Minibinder design against a UspA family universal stress protein

The binder covers an exposed strand of the target, the loop that follows it, and parts of the neighbouring helices. The target is a nucleotide-binding universal stress protein of the UspA family from Actinomycetota, and the binder is a 69-residue miniprotein. All structures are computed models, and the binding outcomes drawn from them are predictions rather than measurements.

Target sequence: MTTDDHVPGRIVVGLDGSPWSRQALQWAARQARLTGSELHVVTAWDLPKTYGGPPITGIDWEADARRSLEQELKEALEPAVAGQVRAQVIRGHPAGVLVDAAADADLLVVGSRGHGGFAGMLLGSVSQHAVAHARCPVVVVHDSEHDVPA

Starting binder: MPRRFVVYVYLYPDGWIEVIFEIDERDPRKAERFLREYAREYGFPEDPDNIEVEESGPGRYRAKLRYRR

This is the structural model for those sequences.
């Protein structure tokens, strides 16, 4: 009867440039539309290298990460959908970044593997950490290769 | 309510999608009920002919659904 004043749900998905995270993103975007939820895309970044911080001036690693994230969104999602997602790059270790970003989310979506993944890997460390530590339901999106034997 | 709730989504090359709700439940009817409630809430397709309850361990059940894109 009243105008819907319910706060829309929020789905958080991790994106790291891997094909598994792209599949997770596409699934999450579809689910967000079906449920009227806000989609929050999170990519973790950190400084390359050894200690002592970056020696090169003029490189903005955060801006590079954001540019990569925006490219992945453009490639993975229809333009109208890509324009509606909330995208964020966050400095830190990927697993902790995702769990923290999803602390008050309705759903956290991850791929079964991440950037260093390979065919035959059952679950990457980020997805294992999310399953163990997230405070909301977790969706793990798997490659369709039937749980290739380890 | 519980945050130990995990869903596995398997995307198959032939277009089938399998969704497994990792619900550790002793009552198979309750496992199916949870699947239907969560599928509706989270926008998973629901169809009576594509829901299956199976043992996930001794005396424990989980529910899954399958659909094609």
């Amino acid at each position: 009867m009243t105008t819907d004043d319910h706060v829309p749900g929020r789905i958080v998905v991790g994106l790291d440039g891997s094909p598994w995270s792209r599949q997770a993103l596409q699934w999450a975007a579809r689910q967000a539309r079906l449920t009227g939820s806000e989609l929050h895309v999170v990519t973790a970044w950190d400084l390359p290298k050894t200690y002592g911080g970056p020696p090169i001036t003029g490189i903005d690693w955060e801006a590079d990460a954001r540019r990569s994230l925006e490219q992945e969104l453009k490639e993975a999602l229809e333009p109208a959908v890509a324009g509606q997602v909330r995208a964020q790059v966050i400095r830190g270790h990927p697993a902790g970044v995702l769990v923290d970003a999803a602390a008050d989310a309705d759903l956290l979506v991850v791929g079964s593997r991440g950037h260093g993944g390979f065919a035959g890997m059952l679950l990457g460390s980020v997805s294992q950490h999310a399953v163990a530590h997230a405070r909301c339901p977790v969706v793990v999106v798997h490659d369709s290769e039937h749980d290739v034997p380890a | 309510m519980p945050r130990r709730f995990v869903v596995y989504v398997y995307l198959y090359p032939d277009g089938w999608i399998e969704v497994i709700f990792e619900i550790d439940e002793r009552d198979p009817r309750k496992a199916e009920r949870f699947l239907r409630e969560y599928a509706r809430e989270y926008g998973f397709p629901e169809d009576p002919d594509n829901i299956e309850v199976e043992e996930s361990g001794p005396g424990r059940y989980r529910a899954k659904l399958r659909y094609r894109r």

At the start, the binder's first strand pairs with the target through backbone hydrogen bonds to V138, V140, H142 and S144. Binder Y42, G43 and F44 lie against the region formed by target W27, Q31 and L107. Every mutation is in the binder, and each variant is built on and compared with the running best.

Variant 1. P13L replaces a loop proline that only grazes target S144. Introducing it is predicted to lower binding sharply, and the modelled complex becomes unreliable. So light a contact hardly explains this. Proline restricts the backbone, and may be needed to shape the turn after the pairing strand.

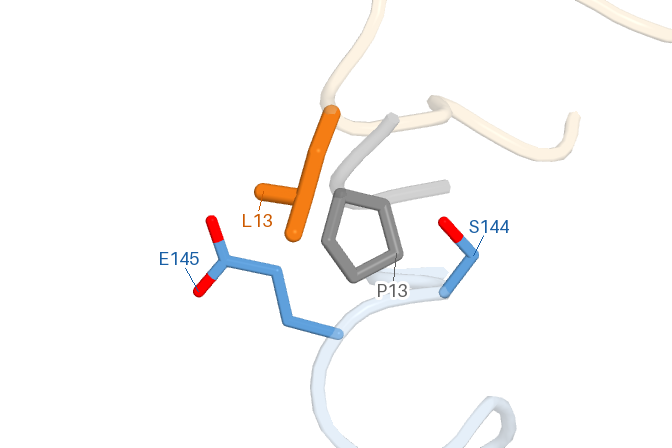
P13L near target S144 and E145, with the old side chain in gray, the new one in orange and target residues in blue. Dashes in these pictures mark polar contacts in a single prediction; a bond that most other predictions lack is treated as absent in the text.

Variant 2. F5L changes a strand residue that rests on target P137 and bonds to the backbone of V138, while R69Y changes the last residue, which has no lasting target contact. The variant is predicted to gain affinity and becomes the running best. L5 keeps the phenylalanine's contacts, and Y69 now lies against target R30. Replacing an arginine near another arginine may ease repulsion while adding packing, but the gain cannot be assigned to either mutation alone.

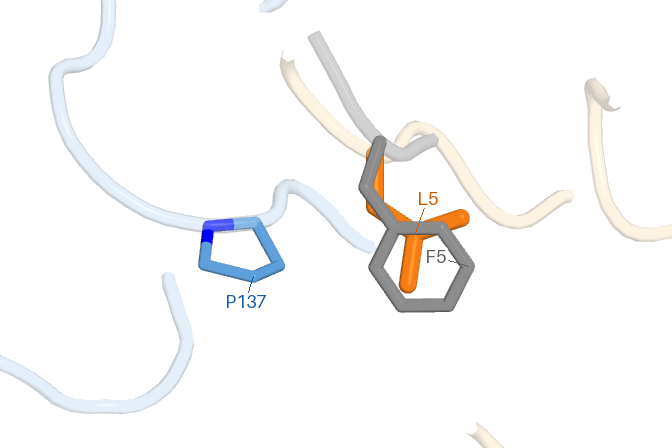
F5L beside target P137.

Variant 3. L11G removes a side chain that packs against target V141, at a position whose backbone bonds to H142 and S144. Benchmarked against the running best, the variant ranks far lower for predicted binding, and its placement on the target is uncertain. Glycine offers no hydrophobic cover and makes the backbone more flexible, which probably loosens this end of the strand pairing.

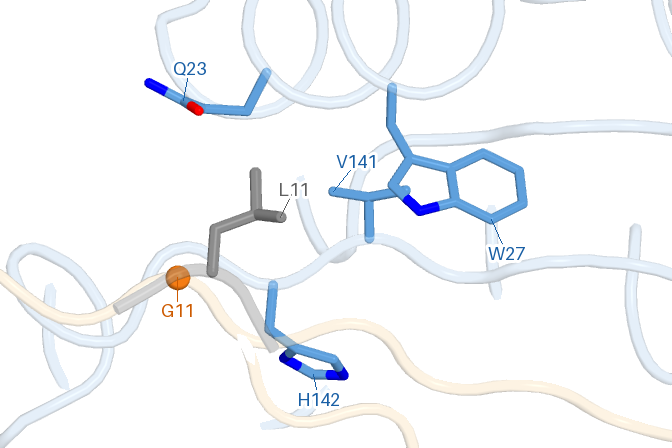
L11G among target Q23, W27, V141 and H142.

Variant 4. Y10G takes away the ring that lies on target H142. After this mutation, the computed affinity is much lower, and no dependable binding arrangement emerges. The likely costs are the lost ring packing and a weaker strand, since tyrosine suits a β-sheet and glycine does so poorly.

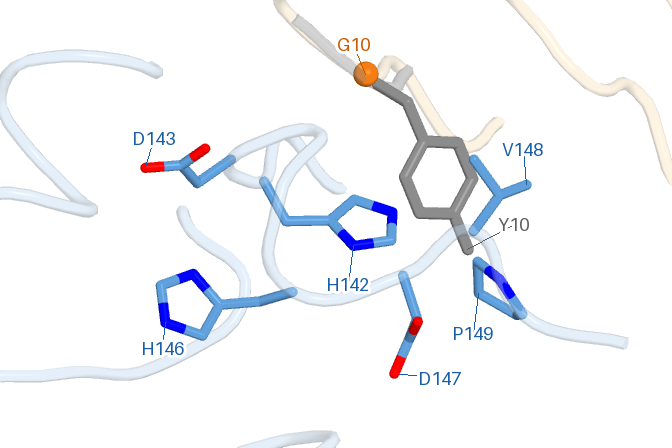
Y10G with target H142, D143 and H146 through P149.

Variant 5. V9T alters a valine that packs against target W27, V139 and V141, and I20R alters a second-strand residue with no persistent target contact. If tested, the pair is expected to come out far behind the running best. T9 keeps its backbone bonds and the W27 contact but loses both target valines, while R20 only brushes target P149 and A150. Threonine has nearly the shape of valine, so its hydroxyl may be unwelcome in this nonpolar patch, though the arginine could also be responsible.

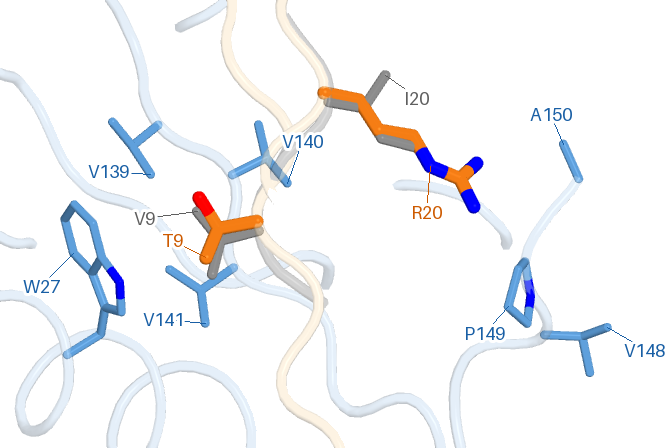
V9T and I20R with target W27, V139 through V141 and V148 through A150.

Variant 6. L11M changes the leucine on target V141, and Y67F removes the hydroxyl from a tyrosine that lightly touches target W27 and Q31. Introducing both is predicted to reduce binding greatly, leaving the binder without a well-defined position. Methionine is hydrophobic but more flexible than leucine and may fit less snugly, while phenylalanine cannot make the hydrogen bonds open to tyrosine. Either could matter.

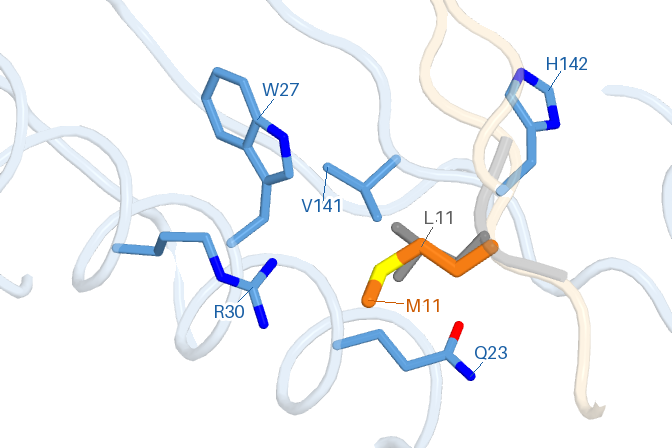
L11M among target Q23, W27, R30, V141 and H142.

Variant 7. L11Y puts an aromatic ring in place of the leucine on target V141, together with E18T at a second-strand position that makes no regular target contact. The variant is predicted to lose much of its affinity, and the model gives no trustworthy complex. Taken with glycine and methionine, this suggests a site fitted to leucine's size and shape, although only the glycine was tried alone.

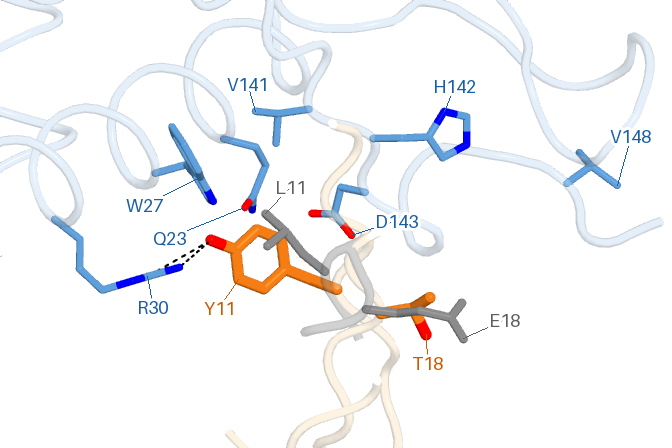
L11Y and E18T with target Q23, W27, R30, V141 through D143 and V148.

Variant 8. R62W replaces a fourth-strand arginine that just reaches target A150. Against the running best, the variant ranks far lower for predicted binding. W62 makes no stable target contact. The contacts explain little here, but A150 ends the target chain as modelled, and a long, positive side chain may suit that polar terminus better than a bulky ring.

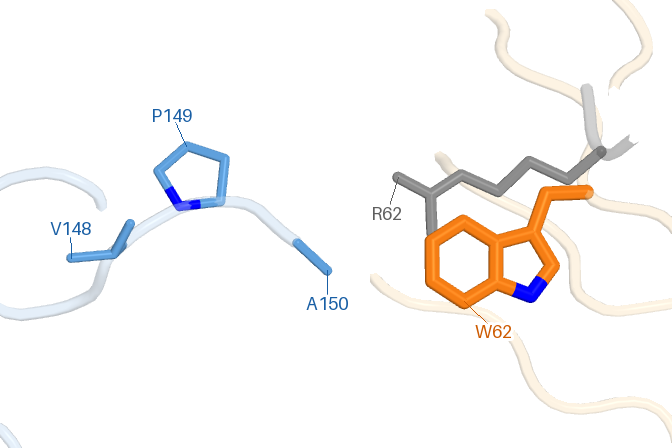
R62W near target V148, P149 and A150.

Variant 9. R4A shortens an arginine that hydrogen-bonds to the backbone of target V131. After the mutation, predicted affinity is much lower. A4 only skims target A134 and C136, and the backbone bond from binder G43 to target Q31 also disappears. Arginine probably fastens this end of the strand to the target helix, which alanine has neither the reach nor the donor groups to do.

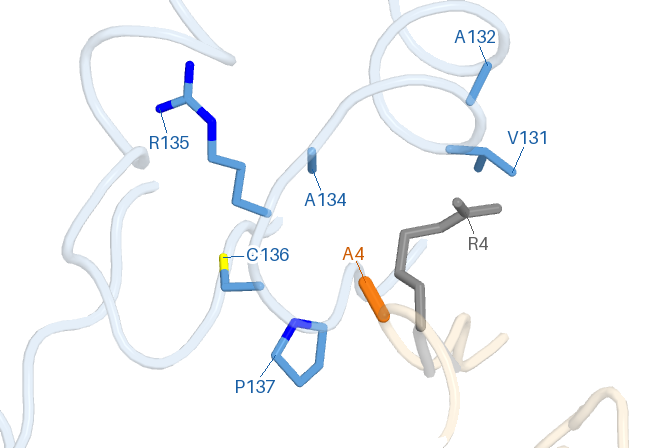
R4A near target V131, A132 and A134 through P137.

Variant 10. Y8H changes a strand tyrosine that lies against target V140 and H142. If tested, it should come out ahead of the running best, and it takes over that role with L5 and Y69 retained. H8 preserves the packing and adds a hydrogen bond to target H142, while binder Y10 gains contact with target D147. The smaller ring seems to put a nitrogen within bonding distance of the target histidine without giving up the nonpolar contact.

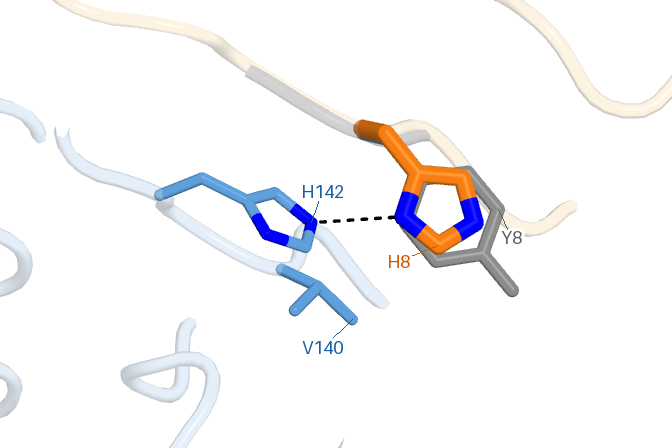
Y8H beside target V140 and H142.

Variant 11. I20V trims an isoleucine that now grazes target P149. Introducing it is predicted to leave binding about the same, and it is not carried forward. V20 has no lasting target contact, so the touch on P149 appears dispensable. Valine also keeps the branched, nonpolar character that suits a strand.

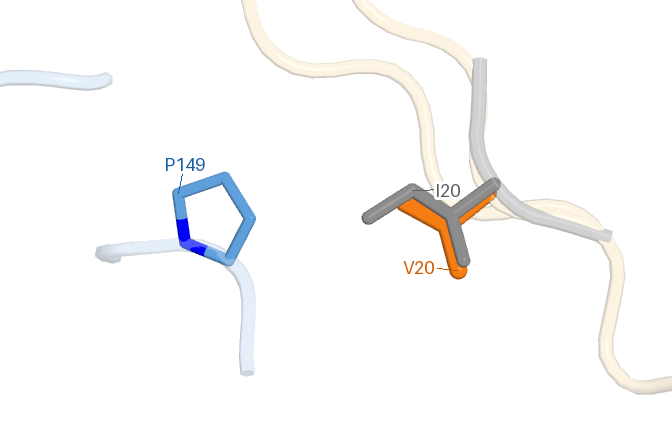
I20V near target P149.

Variant 12. V7A shrinks a valine that packs against target V139 and bonds through its backbone to V138 and V140. The variant is expected to suffer a large loss of affinity. A7 retains the backbone bonds but no longer reaches V139. Strand pairing alone therefore seems insufficient without a side chain to cover the hydrophobic surface beside it.

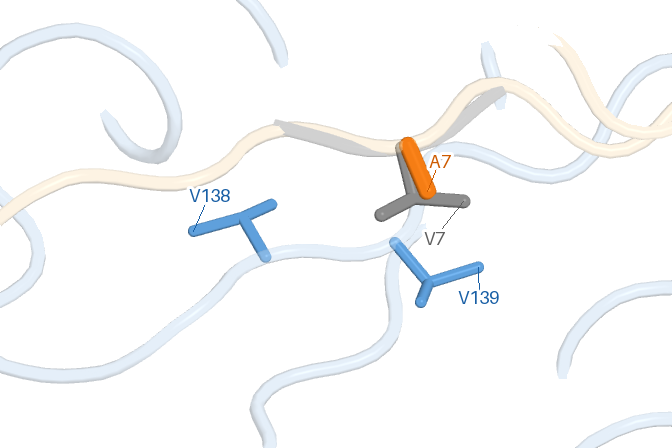
V7A beside target V138 and V139.

Variant 13. L5V shortens the residue on target P137, and V9I enlarges the one against target W27, V139 and V141. Benchmarked against the running best, the variant ranks much lower for predicted binding, with no reliable placement. Both mutations keep the strand nonpolar, which points to shape: valine may fall short of P137, or isoleucine may crowd its site.

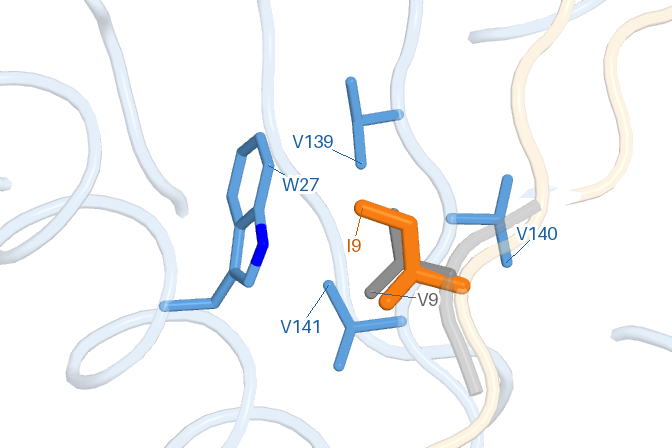
V9I among target W27, V139, V140 and V141.

Variant 14. V9D puts a charge at the valine that meets target W27, V139 and V141, and F44A removes a loop ring that also leans on W27. After these mutations, computed affinity is far lower and the binder's position is unresolved. Burying a carboxylate while uncovering the tryptophan would plausibly spoil this hydrophobic cluster, though the two effects cannot be separated.

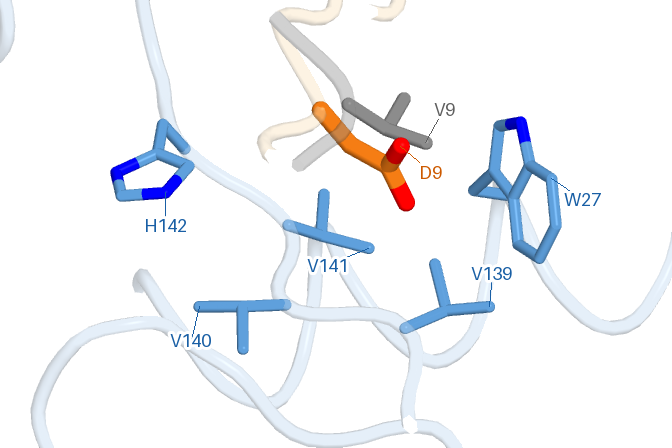
V9D with target W27 and V139 through H142, with the variant laid onto the earlier design's pose.

Variant 15. I20T makes the residue near target P149 polar, and E41Q neutralizes a helix glutamate that lightly touches target H6 and P8. If tested, the variant should fall behind the running best. Neither new residue holds a target contact, and a hydrogen bond that the running best makes from R62 to the backbone of target A150 is lost. Since valine at position 20 gives up P149 without a predicted penalty, the cause is more likely the added polarity there or the missing charge at 41.

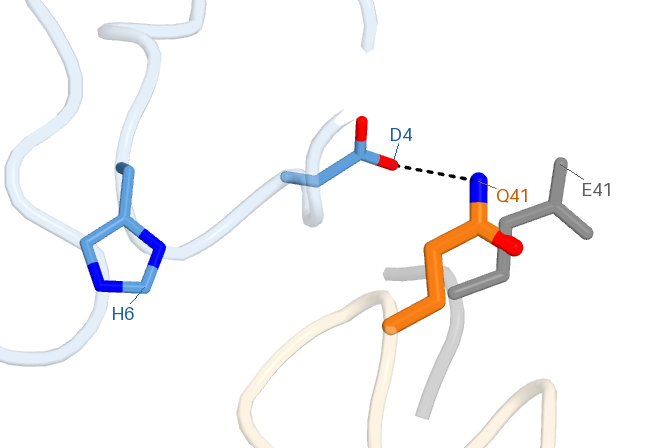
E41Q near target D4 and H6.

Variant 16. Y69Q replaces the terminal tyrosine that lies against target R30. Introducing it is predicted to leave binding essentially intact, and the running best keeps Y69. Q69 still packs against R30 and also hydrogen-bonds to it. An aromatic ring thus seems optional here, with a neutral amide serving about as well.

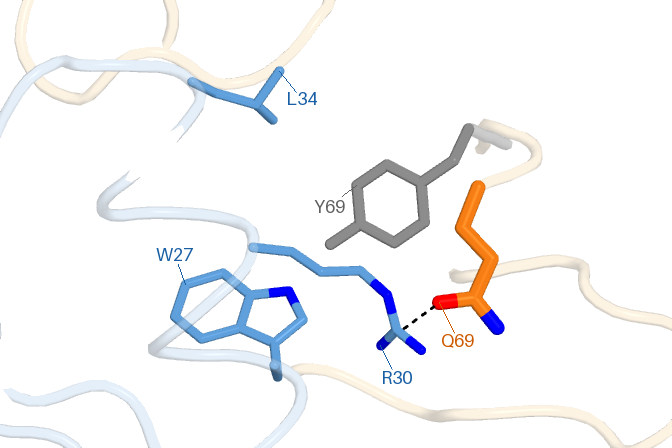
Y69Q near target W27, R30 and L34.

Variant 17. R4H changes the arginine bonded to the backbone of target V131, and Y10M changes the tyrosine now spread over target H142, D147 and P149. The variant is predicted to lose affinity heavily. H4 scarcely reaches V131, M10 contacts target H142 and S144 but not D147 or P149, and the bond from binder R62 to target A150 is lost. Both ends of the strand appear less well held, consistent with the earlier single mutations at these positions.

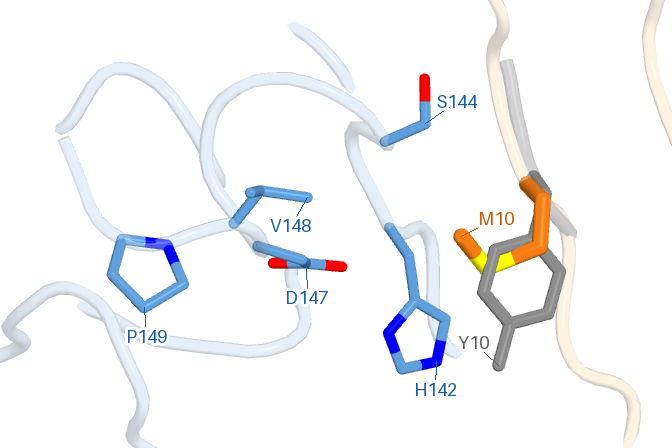
Y10M with target H142, S144 and D147 through P149.

Variant 18. F44L replaces the ring on target W27, and Y69R restores the original arginine at the position touching target R30. Compared with the running best, the variant ranks far lower for predicted binding. Neither L44 nor R69 stays in contact with the target, and the hydrogen bonds from binder R62 to target A150 and from binder Y67 to target W27 are absent. Leucine may be too small to reach the tryptophan, and R69 may be repelled by R30, but their shares are unknown.

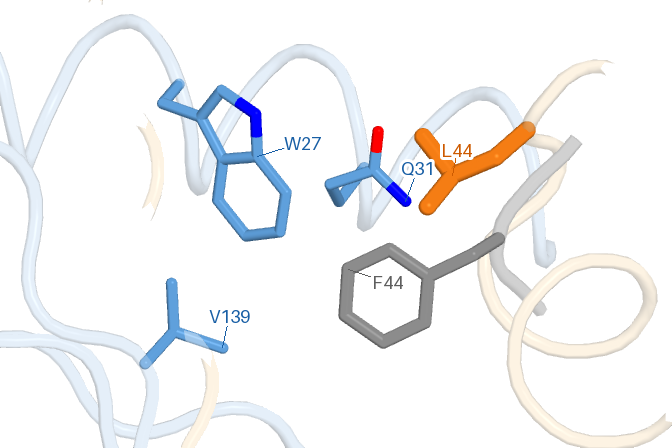
F44L near target W27, Q31 and V139.

The best design overall is variant 10, which carries F5L, Y8H and R69Y. It is predicted to bind far better than the starting design, and its interface is modelled with confidence.

Final binder: MPRRLVVHVYLYPDGWIEVIFEIDERDPRKAERFLREYAREYGFPEDPDNIEVEESGPGRYRAKLRYRY

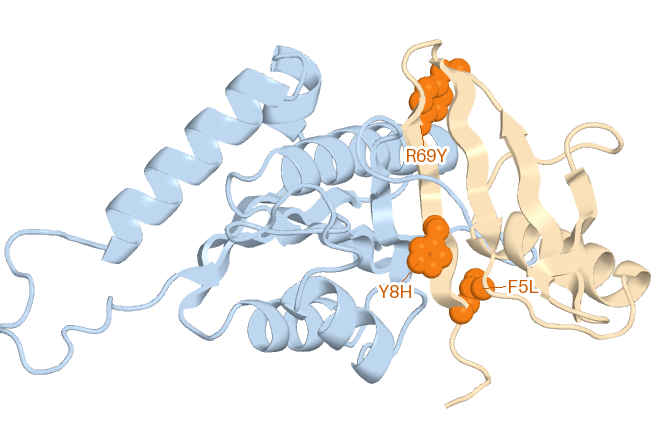
The whole final complex, with the target in pale blue, the binder in pale orange and the side chains that differ from the start as orange spheres.

For this target, the predictions favor a binder strand that pairs with the backbone from V138 to S144 and covers the adjacent hydrophobic surface with closely fitting side chains. In the binder, that means leucine at 5 on target P137, valines at 7 and 9 over target V139, V141 and W27, and leucine at 11 on target V141. On the strand's other face, histidine at 8 and tyrosine at 10 meet target H142, the first with a hydrogen bond and the second with a broad ring that extends to D147 and P149.

Around the strand, the models favor arginines at binder positions 4 and 62 to reach the backbone of target V131 and A150, and proline at 13. They also support keeping binder F44 and Y67 against target W27, although these were changed only in pairs. Binder position 69 takes tyrosine or glutamine beside target R30, and position 20 takes isoleucine or valine. The changes to avoid are glycine or alanine in place of the strand's packing residues and, on less direct evidence, polar groups at 9, altered shapes at 9 or 11, and a positive charge next to target R30.